# Side-chain replacements in a nanobody against dienelactone hydrolase

Target, a bacterial dienelactone hydrolase: MLRTTILAILFVAHSLTLSAEWITEQVPYQLNGTQFEGQLIYQASKQSLPAILMVPNWMGPTENATQKAKMIAQKGFAVFIADMYGIDIRPQNTQESAAAAGSVRADRPLMRARAQKAVDVLHQLADKHPINPDKTLSIGFCFGGGTVLELARSGTDSVQGVISFHGNLDTPNPSDAEQIKVPVLVLHGADDPYVPKAQIDDFFAEMQGAQVDFQFIAFGGAVHSFTNPEAQSEGARYHERSAKRSFAIMDDFAAEVLDL

Starting nanobody, numbered sequentially along the chain: EVKLVESGGGLVQPGGSLRLSCAASGSSFRLVLMGWYRQTPGKQRDLVADIADSGNTNYGDSVKGRFTISRDNTKNTVYLQMNSLKPEDTAVYYCYGYNMSGELYWGQGTQVTVSS

Predicted structure:
Amino acid sequence: MLRTTILAILFVAHSLTLSAEWITEQVPYQLNGTQFEGQLIYQASKQSLPAILMVPNWMGPTENATQKAKMIAQKGFAVFIADMYGIDIRPQNTQESAAAAGSVRADRPLMRARAQKAVDVLHQLADKHPINPDKTLSIGFCFGGGTVLELARSGTDSVQGVISFHGNLDTPNPSDAEQIKVPVLVLHGADDPYVPKAQIDDFFAEMQGAQVDFQFIAFGGAVHSFTNPEAQSEGARYHERSAKRSFAIMDDFAAEVLDL
Amino acid sequence: EVKLVESGGGLVQPGGSLRLSCAASGSSFRLVLMGWYRQTPGKQRDLVADIADSGNTNYGDSVKGRFTISRDNTKNTVYLQMNSLKPEDTAVYYCYGYNMSGELYWGQGTQVTVSS
């Protein structure tokens, strides 16, 4: 009788470890008459999860973005993929991506408002999902990296930190760095041909002049899009070692700023 | 500031060839997309061809098979080889490009005239 009970407990324990469930939900929302669709991704949890707003590269909320969000969510985060363009704009090539990203970047108040709205939607999802809105990080890749820096420059305190991966650093309004209330982490490909040295120098002057709590880490041998396994061009290319290091650094940053 | 400077335009007979060049100057950073539009008087600009830093190309239907676009990333320069030229190819050819921020740049244009 006791021997059979022990075997049943061990078998049940093995079954429970194999039954982790993915939750994936498309989340419609609107801002100023424009319709958006984000995506919430996490693994089922009995405890409240820390949250990540993820702003994708200039292709927008694609399957590639979903796969990246799943990799991050496996670390124990609820990940919300922002839609920076609205549901009617889904770039299919480089020209359309450049035009969509450029349109948003040309209107920095709109860019900031859309990023903030995505944070607000993520926090509202805590009503129905195991999400802790008080433990929120915003991260972004390429165009999304510049987006989360603009979110920080807006003076928001709705997130506890921002991380830019291989993103644009520049802003037309560098004095807005005085509004930054949260730690800033930049994970940069040292050989990125799209981010000139002058832009990096200007970013340092901006951050230092406003006494921002910032870290800047450059990965030797990495170019743009070093975290994207599908990137294969000369100037935008996956670099496995730098990608792994950048996500490990993200984990340490998240543990600190979210008190995990 | 980025400037796009075209060269290689001119007068050519039908069936002839021309090679256009466009160099980006005034910055050390790379344009992610470079290419050409053309415009005839009283008409909208039409895409001729473009090429991404990756080497991916796009051609307008009327030039496909006759024109070849290429780029030299180290010189920030794009080339358009125009073969089997027709009178319908007569236009002002504008170089254009995007940077990784999505900022759009235009050249001043170069005249191509195909006339017997």

All structures were modeled, so every effect on binding given here is a prediction and not a measurement.

## CDR2 and the base of CDR3

With p.Asp53Pro, predicted binding was much weaker than for the template, the best design so far and at this point the starting nanobody. In CDR2, Asp53 had packed against target Tyr194 and formed a hydrogen bond with it, whereas the proline variant could not be docked reliably. Proline lacks a polar side chain and restricts the backbone, and either property may have contributed.

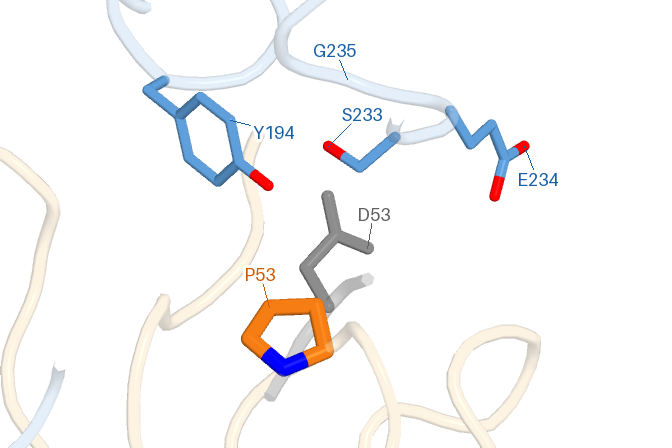
The p.Asp53Pro site with target Tyr194, Ser233, Glu234 and Gly235, showing the old side chain in gray, the new one in orange and target residues in blue. Throughout, dashed lines are the polar contacts of just the one model drawn; the text counts only contacts that most of the models share.

The CDR3 replacement p.Tyr98Phe also made predicted binding much weaker. Tyr98 had rested on target Ala98, and with phenylalanine no dependable binding orientation emerged. Only a hydroxyl was removed, and it had shown no hydrogen bond to the target, so the contacts did not explain the loss.

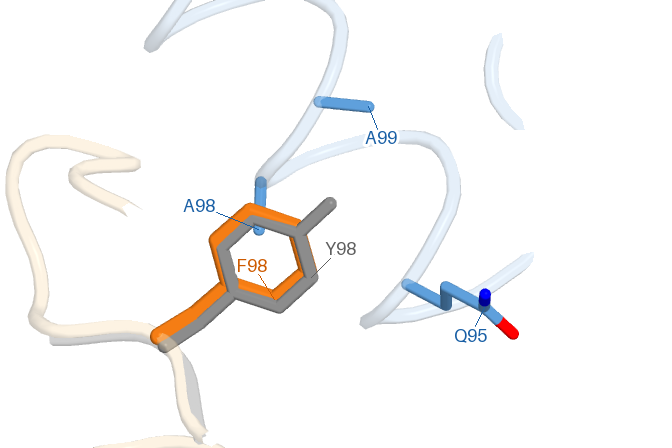
The p.Tyr98Phe site with target Gln95, Ala98 and Ala99.

At the same position, p.Tyr98Trp gave weaker predicted binding. The larger ring stayed on target Ala98 and reached Ala99 as well. Covering more of this helix was therefore not enough, perhaps because the indole fitted its surroundings less well than tyrosine.

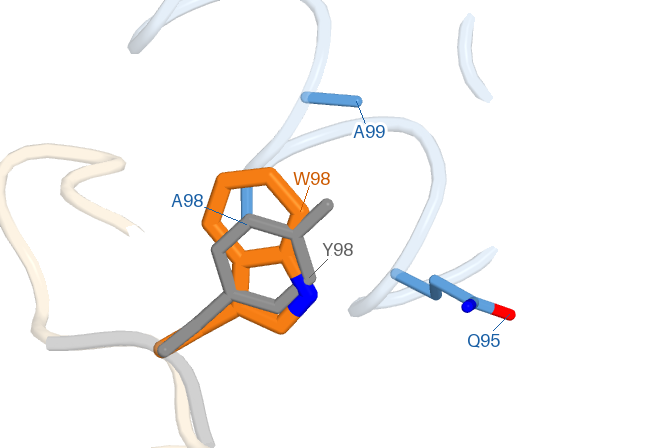
The p.Tyr98Trp site with target Gln95, Ala98 and Ala99.

Predicted binding became much weaker with p.Asn99Phe. This CDR3 asparagine had only grazed target Trp58, yet the variant's placement on the target was uncertain. A small polar residue may have been needed to shape the loop, although the contacts could not establish this. The starting nanobody remained the template.

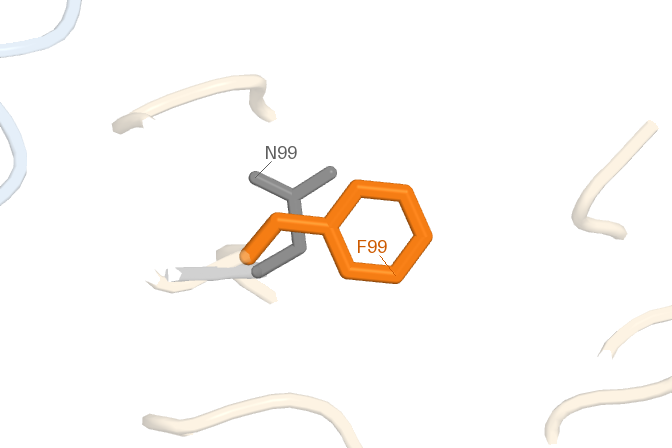
The p.Asn99Phe site, with no target residue near enough to be drawn.

## CDR1 and the tip of CDR3

In CDR1, p.Phe29Leu left predicted binding essentially unchanged. Leucine lay against target Pro196 just as phenylalanine had, suggesting that this hydrophobic contact did not require an aromatic ring. Phe29 was kept.

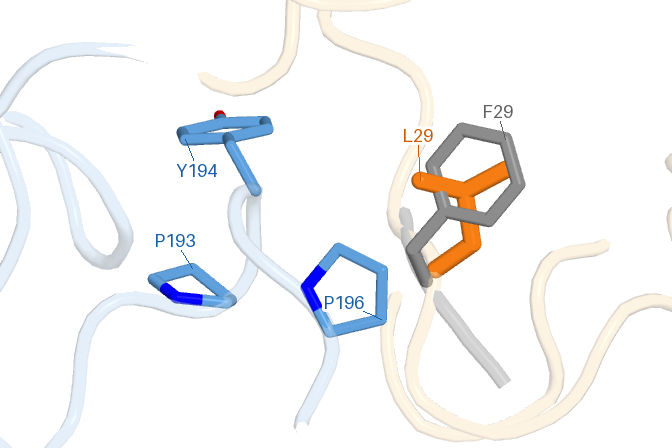
The p.Phe29Leu site with target Pro193, Tyr194 and Pro196.

The variant p.Ser101Phe showed stronger predicted binding. Ser101 in CDR3 had touched target Arg105 and hydrogen-bonded to it through both backbone and side chain. Phenylalanine instead settled among target Cys142, Gly167, Asn168, Tyr194, Val195 and His224. Burying a hydrophobic ring in this pocket probably outweighed the lost polar contacts.

The surrounding interface adjusted too. Binder Asp50 gained a hydrogen bond to target Gln95, binder Ala52 met target Thr94, and binder Glu103 packed against target Arg105. Meanwhile, binder Asn73 lost its hydrogen bond to target Glu234, and binder Met100 left target Cys142. This variant became the template.

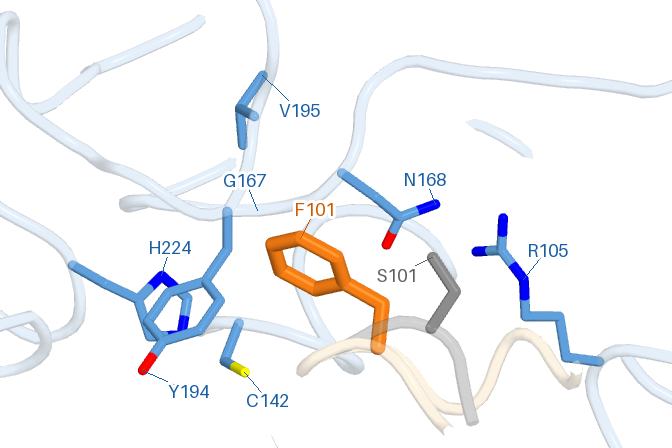
The p.Ser101Phe site with target Arg105, Cys142, Gly167, Asn168, Tyr194, Val195 and His224.

Further along CDR3, p.Glu103Ile resulted in much weaker predicted binding. Glu103 had formed a salt bridge with target Arg105 while lying close to the like charge of target Asp170. Isoleucine still touched Arg105 but carried no charge. A branched, nonpolar side chain may have been poorly suited to these charged surroundings, and the lost salt bridge was not necessarily the cause.

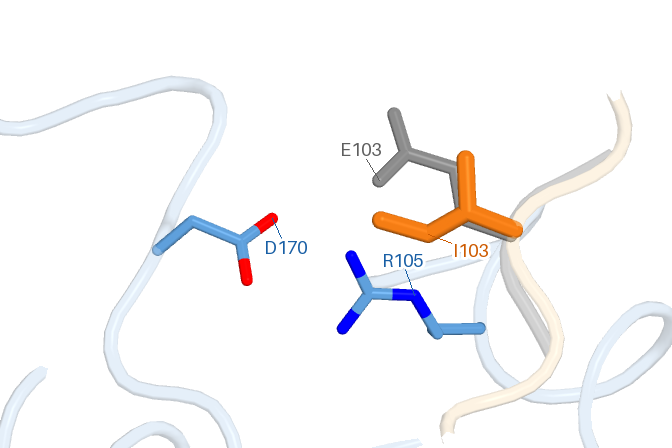
The p.Glu103Ile site with target Arg105 and Asp170.

For p.Phe101Pro, predicted binding was much weaker. Proline touched only target Arg105 and Asn168, vacating most of the pocket that phenylalanine had filled. Binder Glu103 lost its packing and salt bridge with Arg105, and the hydrogen bond to target Gln95 passed from binder Asp50 to framework Tyr37. The result supported a role for the ring as an anchor, although proline may also have distorted the loop.

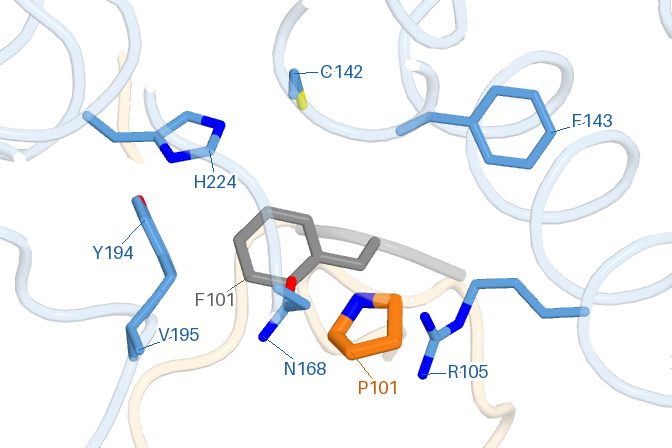
The p.Phe101Pro site with target Arg105, Cys142, Phe143, Asn168, Tyr194, Val195 and His224.

## The CDR1 face

Weaker predicted binding followed p.Leu33Asn. Leu33 had packed against target Gln95, whereas asparagine made no lasting contact with the target. Binder Val32 came away from target Trp58 and Thr94, and binder Ala52 also left Thr94. Binder Tyr98 gained contacts with Trp58, Thr94 and Gln95, but these did not compensate. Leucine's nonpolar bulk probably helped seat this face of the nanobody.

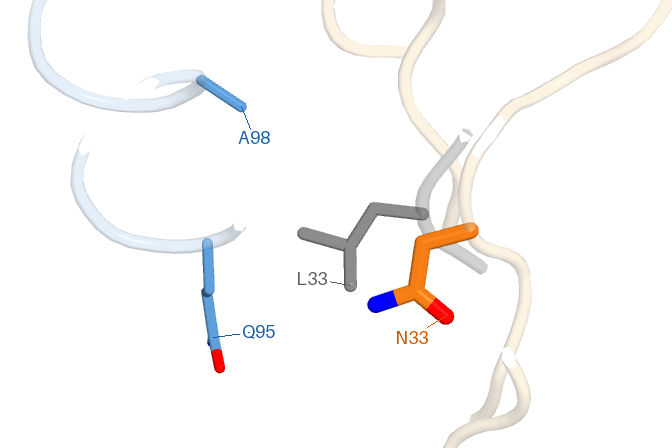
The p.Leu33Asn site with target Gln95 and Ala98.

The conservative replacement p.Arg30Lys made no appreciable difference to predicted binding. Lysine preserved the packing against target Tyr194 but not arginine's salt bridge with target Glu234. That ion pair therefore seemed to contribute little, and the template retained Arg30.

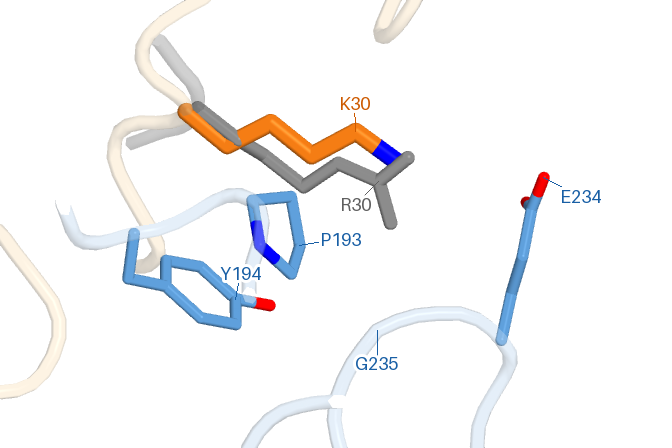
The p.Arg30Lys site with target Pro193, Tyr194, Glu234 and Gly235.

With p.Val32Leu, predicted binding was much weaker. Valine had fitted against target Trp58 and Thr94, but the longer leucine held no stable target contact. Binder Arg30 lost its packing on target Tyr194, while binder Leu31 came to touch Pro193 and Tyr194. These shifts suggested that the site suited a compact side chain and that extra length displaced CDR1.

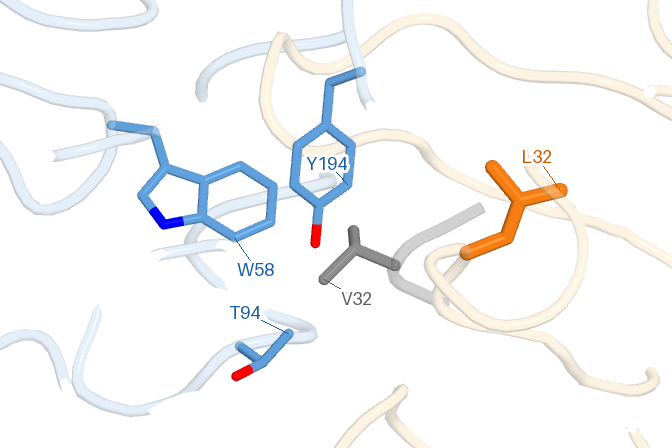
The p.Val32Leu site with target Trp58, Thr94 and Tyr194.

## CDR3 and CDR1 around the pocket

Adding a methyl group in CDR3 through p.Gly102Ala made predicted binding stronger. The glycine had only brushed target Trp58, Ala98, Ala101, Gly102 and Arg105, whereas alanine packed against target Trp58 and Ala101. The methyl probably filled a small hydrophobic gap and may also have steadied the loop beside binder Phe101.

Elsewhere, binder Phe29 gained contacts with target Pro193, Glu234 and Gly235. Binder Arg30 stopped packing on target Tyr194, binder Asp53 lost its hydrogen bond to that tyrosine, and binder Val32 left target Thr94. The variant, carrying both Phe101 and Ala102, became the template.

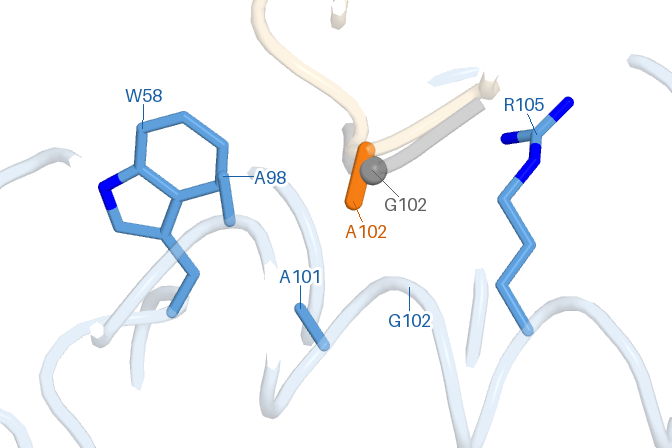
The p.Gly102Ala site with target Trp58, Ala98, Ala101, Gly102 and Arg105.

On this template, p.Phe29Ile led to weaker predicted binding. The CDR1 phenylalanine now spanned target Pro193, Tyr194, Glu234 and Gly235, while isoleucine reached only Pro193 and Tyr194. Leucine had been tolerated earlier, when this position faced target Pro196. The difference could reflect the new surroundings, isoleucine's branching near the backbone, or both.

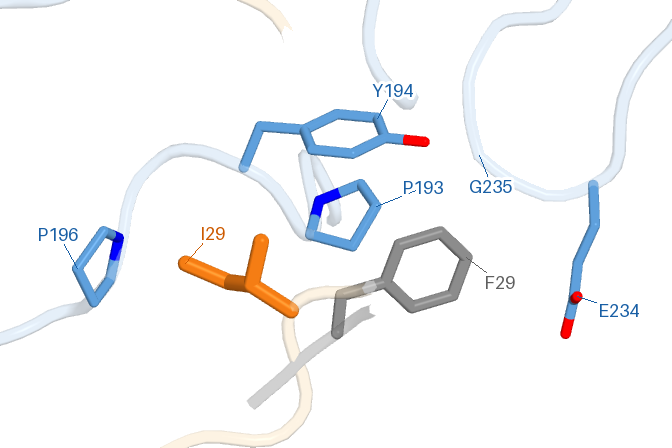
The p.Phe29Ile site with target Pro193, Tyr194, Pro196, Glu234 and Gly235.

Reversing a CDR3 charge with p.Glu103Lys left predicted binding about the same. Lysine still packed against target Arg105, although the salt bridge gave way to a pairing of like charges and the repulsion from target Asp170 disappeared. Taken with the isoleucine variant, this suggested that a long, flexible, polar side chain mattered more than the sign of its charge. Glu103 stayed in the template.

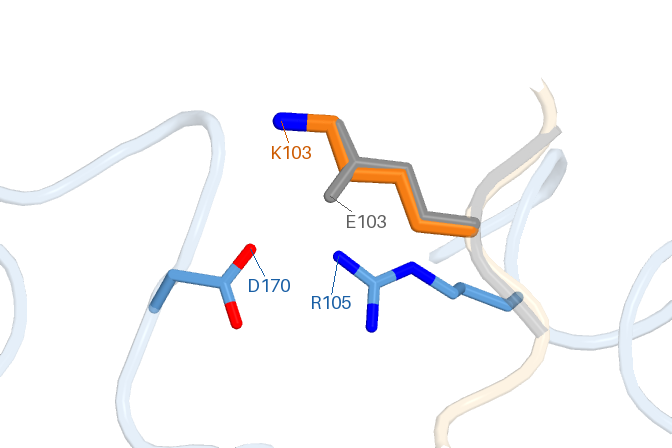
The p.Glu103Lys site with target Arg105 and Asp170.

Predicted binding was much weaker with p.Tyr98Ile. Isoleucine touched target Ala98 just as the CDR3 tyrosine had, so the contacts offered no explanation. Since phenylalanine and tryptophan had also fared worse, tyrosine's particular combination of ring and hydroxyl may have supported the local structure.

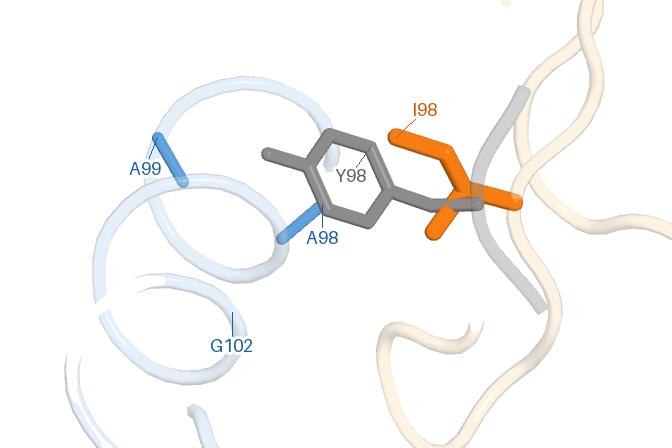
The p.Tyr98Ile site with target Ala98, Ala99 and Gly102.

## The assembled interface

The best design overall was p.Ser101Phe + p.Gly102Ala. Its predicted binding was much stronger than that of the starting nanobody, and its interface was modeled with confidence.

Final nanobody: EVKLVESGGGLVQPGGSLRLSCAASGSSFRLVLMGWYRQTPGKQRDLVADIADSGNTNYGDSVKGRFTISRDNTKNTVYLQMNSLKPEDTAVYYCYGYNMFAELYWGQGTQVTVSS

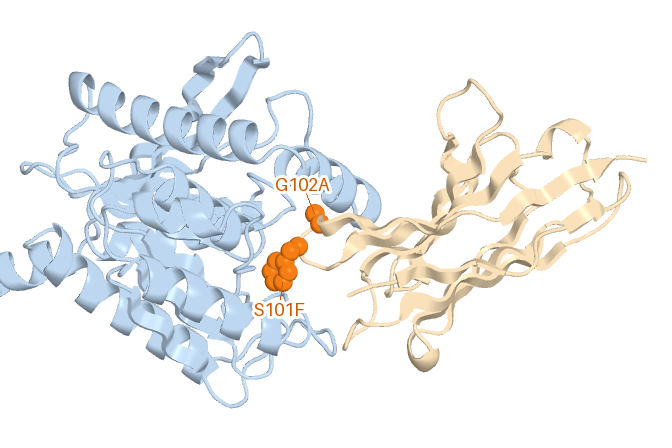
The whole final complex, with the target in pale blue, the binder in pale orange and the side chains that differ from the start as orange spheres.

## What the target wants from a binder

The predictions favored a CDR3 that filled the pocket lined by target Cys142, Gly167, Asn168, Tyr194, Val195 and His224. Phenylalanine at binder position 101 did this, and in the final model its backbone also hydrogen-bonded to target Arg105. Beside it, alanine at binder position 102 fitted against target Trp58 and Ala101, while the untested binder Met100 lay on target Tyr194 and His224.

Around this core, the models preferred tyrosine at binder position 98, a compact valine at 32, a nonpolar leucine at 33 and, in the final arrangement, phenylalanine at 29. Charge was more negotiable: binder position 30 accepted arginine or lysine, and 103 accepted glutamate or lysine.

The predictions argued against proline at binder positions 53 and 101, phenylalanine at 99, isoleucine at 29 and 103, leucine at 32 and asparagine at 33, as well as every tested substitute for Tyr98. Overall, they favored nonpolar side chains sized to the available space over the preservation of any single salt bridge.